The starting design is a 69-residue minibinder modelled against an NAD(P)-binding domain-containing protein from Helicobacter pylori. Structures and outcomes alike are computed, so every statement about binding is a prediction with no affinity measurement behind it.

Target: MEILQFIGYGNMAQAILEGAHEILSKRFILEVTGRNPEKIAPFLQEKNIQAQIVPYKDAIDIHQKFVFLLFKPYNLKDFNYQGQAKSVLSALAGVGFEALSNAINSLHYLKCMPNIASKFAL

Starting binder: MFTEEEEEVIEETLEELEGEVDFDKEEAKEEVKEDLSEVKKALGGYIYPAIINAIVKIIILNKYKIKPN

Computed backbone of the complex, before any changes:
């Protein structure tokens, strides 16, 4: 089963997990990571969401995962990873494909609604 | 049941993906709308366009083959 990795746990990540965790869990192992991913634990417990909270030490392991970028764009400079993602879906407002490909290694890149992702205050 | 705006976002997202992923558009639309109906119910009857776009992309990338470069 493929891994869908949420890098970020703010409002957009929570909305997607709340609405879609049942359909996504049929197809993916759901991971949530970031600097302080334990912060989402009360939300996951309250909503009975089967997602794994996966902290990291030096670098986020993205290897062979479907990676969903949901952190604030200004944190991109502090982003450290290892491996090569199978696909990256980015919700980072104002971050183009060139900047994205320089910041994270993946076989494939998509942007989440390129012009309106900012509606979720990213 | 989806509004005209929700249908438009679904259609636009699938059109965007036609260049990236190998899928039958009519088959994909039917499957995605079935899944999104569950999501809409779980969210209290409304899905923001950005969430529709993200969920459609996640489902299609999982179910279908990414086109070679």

The binder's helix 3 lies across a largely nonpolar surface that includes target L4, F66, F68 and L89. Helix 2 runs alongside target G19, A20 and I23, while helix 1 and the tail reach target H108 and L110. Each variant is built on the incumbent, the best design so far, and compared with it. Residues belong to the binder unless marked as the target's.

## Variant 1

Y48->L, L61->S and K63->W alter residues that respectively rest on target F120, cover target F66 and L110, and graze target R27.

The result is a large predicted loss. W63 settles against target R27, but L48 finds no stable partner and S61 hardly reaches its neighbors. Reduced nonpolar coverage is a plausible cause.

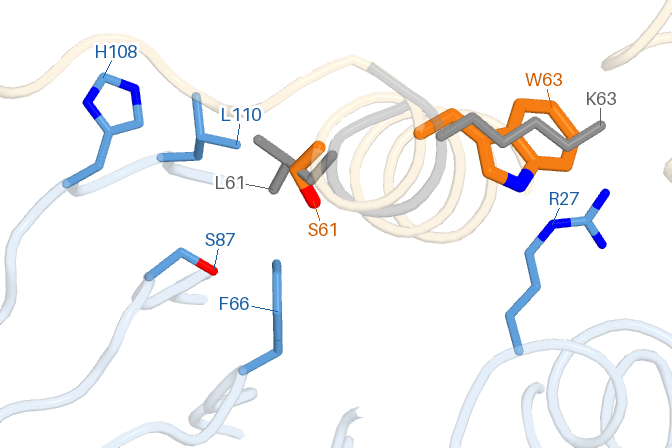
L61->S and K63->W near target R27, F66 and L110, with old side chains gray, new ones orange and target residues blue. These views use one predicted model apiece and draw its polar contacts as dashes; a bond that most other predictions lack is treated as absent in the text.

## Variant 2

V39->S changes a valine nestled against target G19, A20 and I23, and I51->Y an isoleucine touching target I16 and F120.

The calculation strongly disfavors the pair. Both new residues hydrogen-bond to the target backbone at G19, and Y51 also at A20. These bonds probably fail to repay the lost nonpolar contacts and the cost of stripping water from hydroxyl groups.

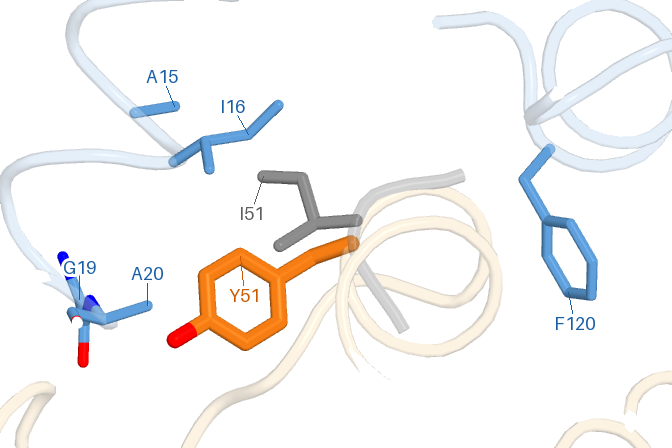
I51->Y beside target I16, G19, A20 and F120.

## Variant 3

E16->Y, L43->E and A50->V come together. E16 brushes target K111, L43 leans on target E18 and G19, and A50 meets target F120.

This is predicted to destabilize the complex severely. Y16 reaches target L110 and M113, E43 bonds to the backbone of target G19, and V50 touches target M12 and L122. Meanwhile P49 and K57 lose target M113 and L110, respectively, so added bulk may be displacing helix 3.

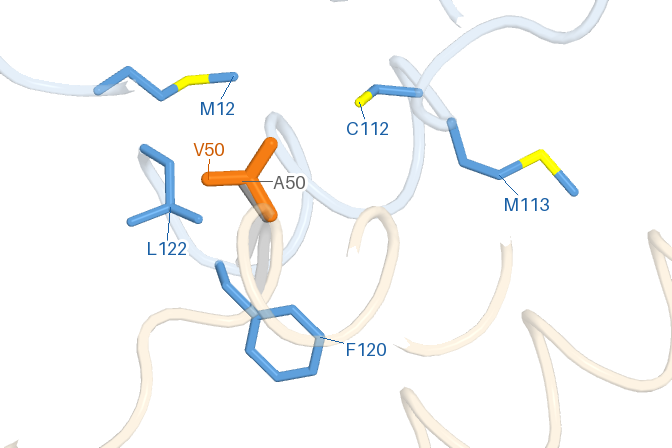
A50->V among target M12, F120 and L122.

## Variant 4

I58->L reshapes a residue surrounded by target L4, F28, F68 and L89. I66->F enlarges a tail residue lying on target H108.

The outcome is a predicted gain, and this variant becomes the incumbent. L58 exchanges target F28 for L24, while the binder's F66 spans target S87 and H108. Leucine may fit the pocket better, and the ring may cover more surface, but their contributions cannot be separated.

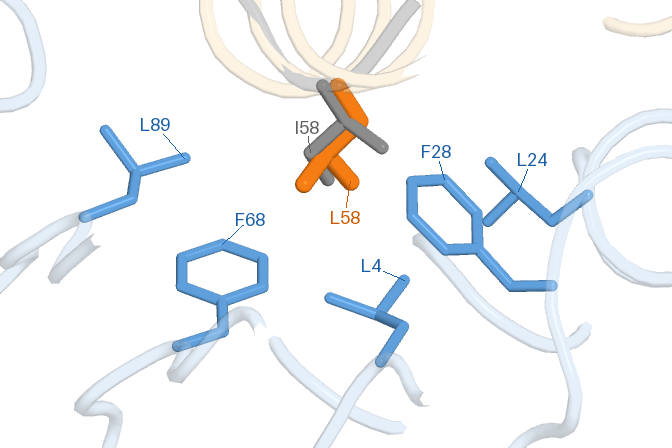
I58->L amid target L4, L24, F28, F68 and L89.

## Variant 5

D35->G removes a side chain that touches target I23 and forms a salt bridge with target R27. I51->K replaces the isoleucine against target I16 and F120.

Together they are predicted to impair binding. The salt bridge disappears, and K51 touches target A15 instead. Glycine tends to weaken helices and lysine brings charge to a nonpolar patch, so either could be responsible.

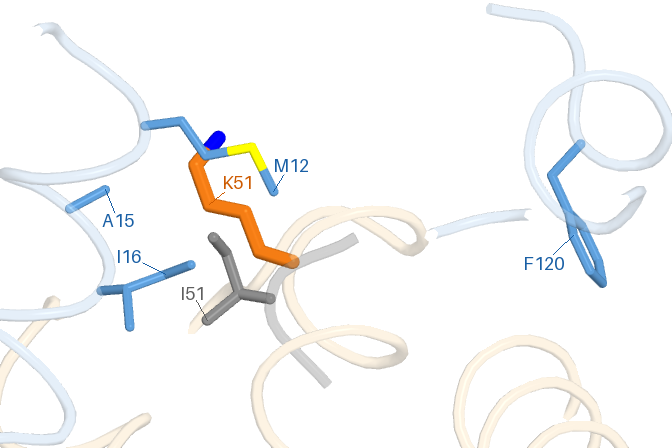
I51->K near target A15, I16 and F120.

## Variant 6

Y48->R replaces the tyrosine on target F120, and L61->F the leucine on target F66 and L110.

The calculation disfavors this variant. R48 only skims target A15. F61 adds target L89 to its partners, but L17 loses target L110, suggesting that the ring crowds its surroundings.

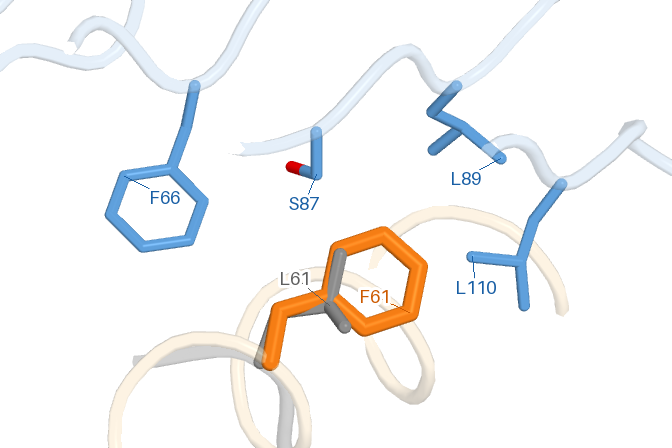
L61->F beside target F66, L89 and L110.

## Variant 7

V39->I enlarges the residue facing target G19, A20 and I23. L58->V shortens the one among target L4, L24, F68 and L89.

A large predicted loss follows. I39 keeps the same partners, whereas V58 gains target F28 but gives up target L24 and L89. Valine may underfill the pocket, though isoleucine could also be too large at 39.

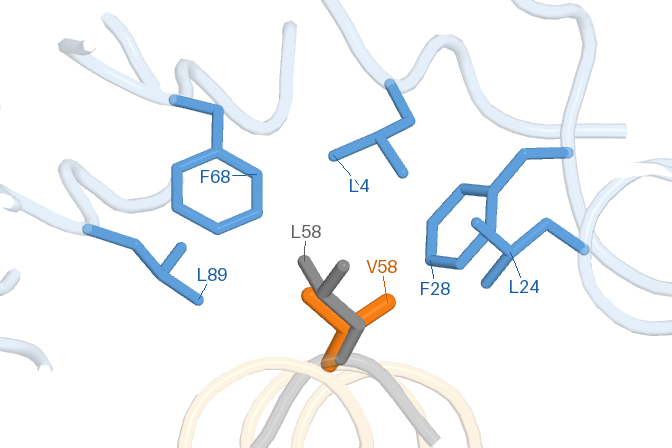
L58->V among target L4, L24, F28, F68 and L89.

## Variant 8

E16->Q neutralizes a residue just within reach of target K111, and L43->E again replaces the leucine beside target E18 and G19.

Both are predicted to be tolerated, with no real change, so the incumbent stays. Q16 grazes target N115, and E43 bonds to the backbone of target G19. This suggests that the loss in variant 3 owes more to its other substitutions.

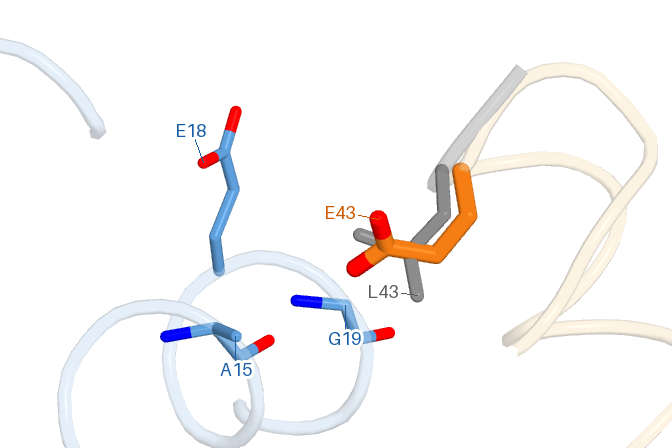
L43->E next to target A15, E18 and G19.

## Variant 9

V39->Y alters the contact with target G19, A20 and I23. K57->Y replaces a lysine that lies on target L89 and hydrogen-bonds to the backbone of target K111.

The pair is predicted to be highly damaging. Both tyrosines keep the old contacts and add others, including target L110 and C112 for Y57. However, L17, E38 and A42 lose nonpolar contacts, as though the rings were wedging the surfaces apart.

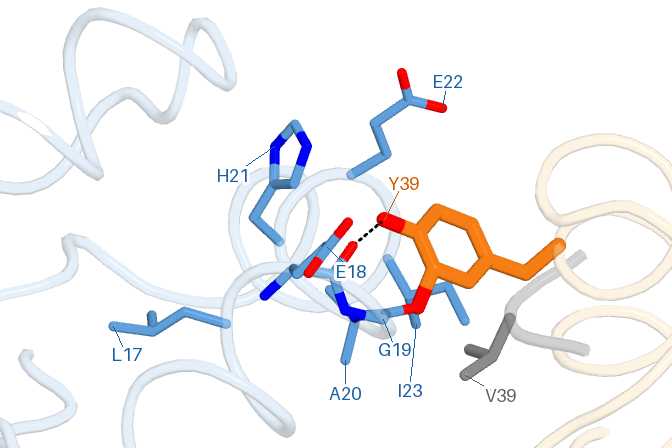
V39->Y against target G19, A20 and I23.

## Variant 10

A42->V and I55->V change residues touching target G19 and A20, respectively. K63->E reverses the charge of a residue with no lasting target contact.

Predicted binding is essentially unchanged, and the incumbent remains. Both valines keep their partners, and E63 forms a salt bridge with target R27. Exposed salt bridges often contribute little because water competes for the charges.

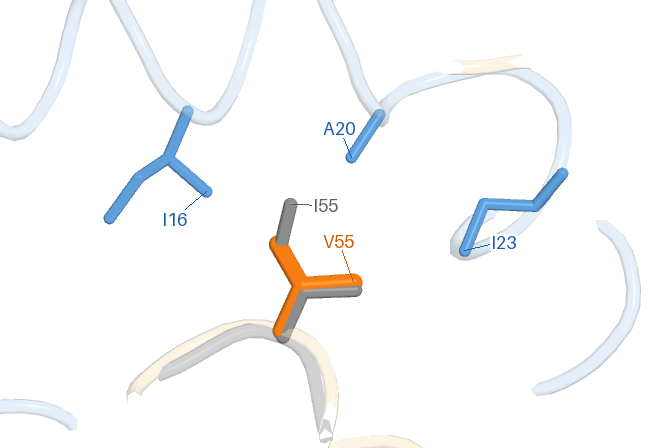
I55->V near target I16, A20 and I23.

## Variant 11

E20->R reverses a charge beside target L110, and F66->L removes the binder's ring from target S87 and H108.

This is predicted to destabilize the complex. R20 bonds to the backbone of target Y109, while L66 retains only target H108. The result fits a useful role for the ring, although the arginine may share responsibility.

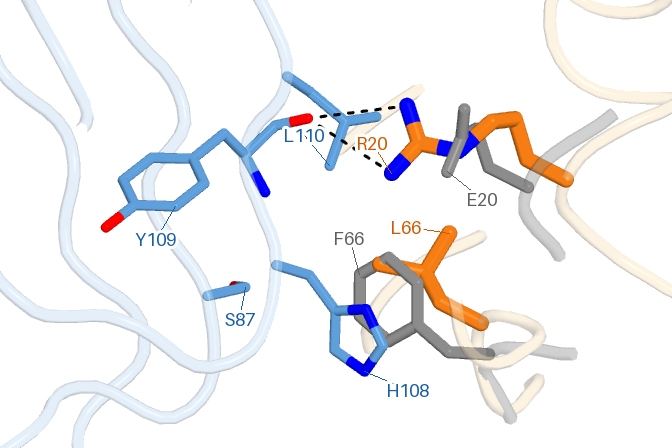
Binder substitutions F66->L and E20->R near target S87, H108, Y109 and L110.

## Variant 12

A50->M extends a residue now touching target I116. K57->W replaces the lysine at target L89 and K111.

The calculation strongly disfavors them. M50 reaches target M12, and W57 covers target L89 and L110 without the backbone hydrogen bond. As in variant 9, L17 loses target L110, so a ring at 57 may intrude on neighboring contacts.

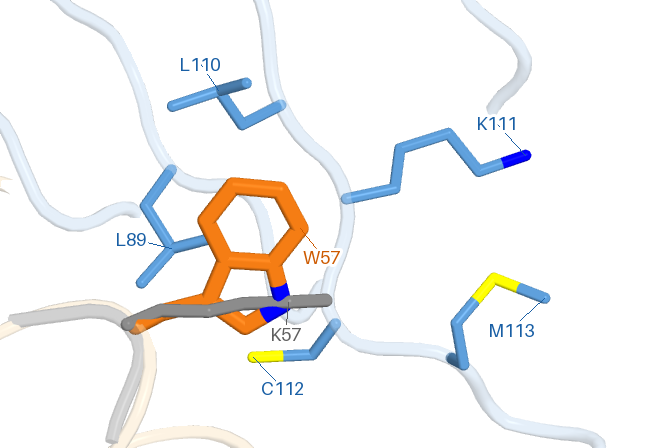
K57->W beside target L89, L110 and K111.

## Variant 13

E20->V changes the glutamate on target L110, and Y48->R again replaces the tyrosine on target F120.

The predicted effect is neutral, leaving the incumbent in place. V20 only brushes target L110, and R48 grazes target A15 and L122. Neither original side chain seems essential, which points toward F61 as the problem in variant 6.

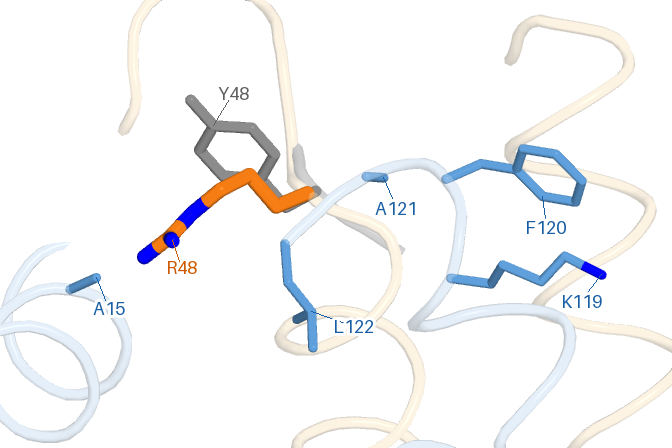
Y48->R near target A15, F120 and L122.

## Variant 14

E20->D, A50->I and K57->N alter residues that contact target L110, target I116, and target L89 and K111, respectively.

The set is predicted to be tolerated without improving on the incumbent. D20 keeps target L110, I50 meets target M12, and N57 holds target L89 but loses the backbone bond. That bond thus looks dispensable, and extra size at 50 is unlikely by itself to explain the losses in variants 3 and 12.

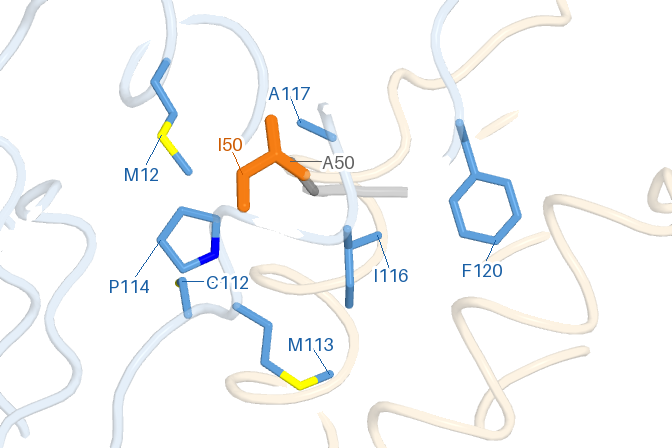
A50->I near target M12, I116 and F120.

## Variant 15

E8->K changes a residue with no persistent target contact. E20->D shortens the one on target L110, and L61->I reshapes the one on target F66 and L110.

The combination is predicted to be advantageous and becomes the new incumbent. K8 stays clear of the target, D20 keeps target L110, and I61 retains only target F66. These contacts do not explain the gain, and no substitution can be credited alone.

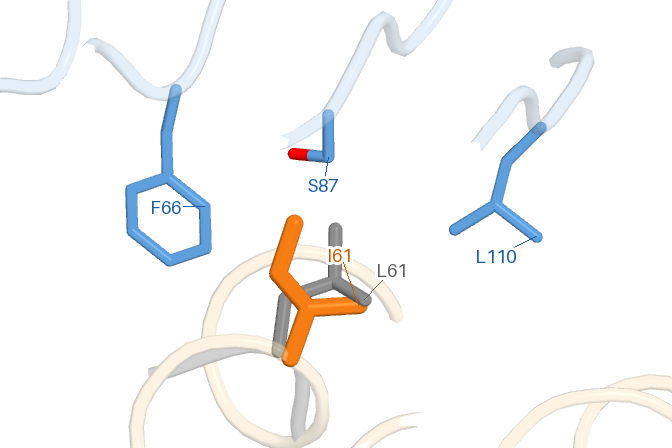
L61->I beside target F66, S87 and L110.

## Variant 16

E38->R replaces a glutamate touching target I23, close to the similarly charged target E22. P49->F changes the proline on target M113, and L58->R the leucine among target L4, L24, F68 and L89.

The predicted loss is large, and the binder can no longer be placed reliably, so its new contacts are unknown. Burying arginine in a nonpolar pocket is the likeliest cause, though the other substitutions may contribute.

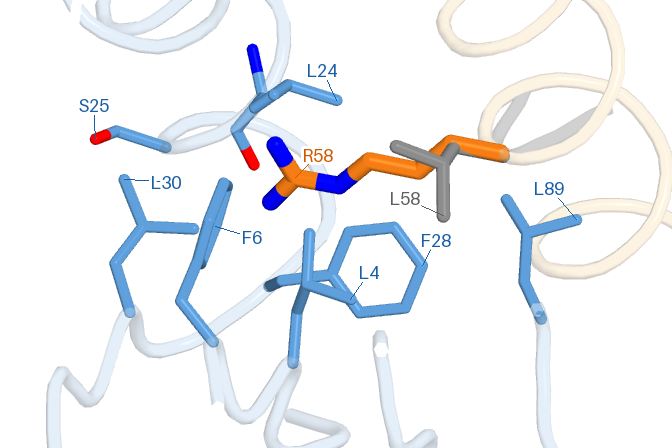
L58->R laid onto the incumbent's pose, near target L4, L24, F28 and L89.

## Variant 17

L17->M alters a contact with target L110. N62->V replaces an asparagine that touches target R27 and F28 and hydrogen-bonds to the backbone of target R27.

These substitutions are predicted to impair binding. M17 keeps its partner and V62 additionally reaches target E2 and F66, but valine cannot make the hydrogen bond. Losing it, along with the salt bridge from E31 to target R27, may outweigh the added contacts.

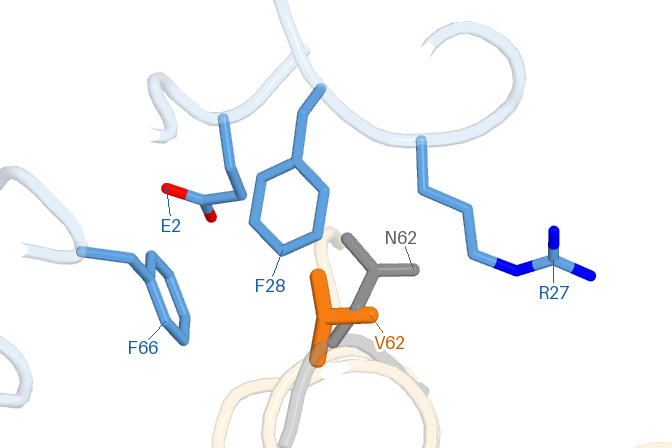
N62->V among target E2, R27, F28 and F66.

## What the predictions favor

The best design overall is variant 15, which carries E8->K, E20->D, I58->L, L61->I and I66->F and shows a large predicted gain over the start.

Final binder: MFTEEEEKVIEETLEELEGDVDFDKEEAKEEVKEDLSEVKKALGGYIYPAIINAIVKLIIINKYKFKPN

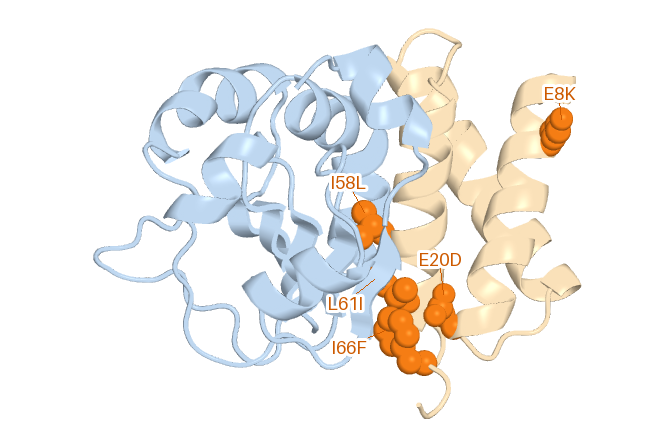
The final complex, with the target pale blue, the binder pale orange and side chains that differ from the start as orange spheres.

Because substitutions come in groups, the preferences at each position are inferences. The predictions favor a nonpolar core on helix 3: leucine at 58 among target L4, L24, F68 and L89, a medium aliphatic residue at 61 against target F66, and isoleucine at 51 against target I16. They also favor an aromatic ring at 66 over target S87 and H108, and a compact valine at 39 facing target G19, A20 and I23. At the edge, D35 and N62 supply polar contacts to target R27 that appear worth keeping, while positions 20, 43 and 48 allow some variety.

The calculations disfavor variants with rings at 39, 57 or 61, polar or charged residues at 51 or 58, or shortened side chains at 58 or 61. On this target, added contacts often accompany a predicted loss when they come at the expense of the existing fit.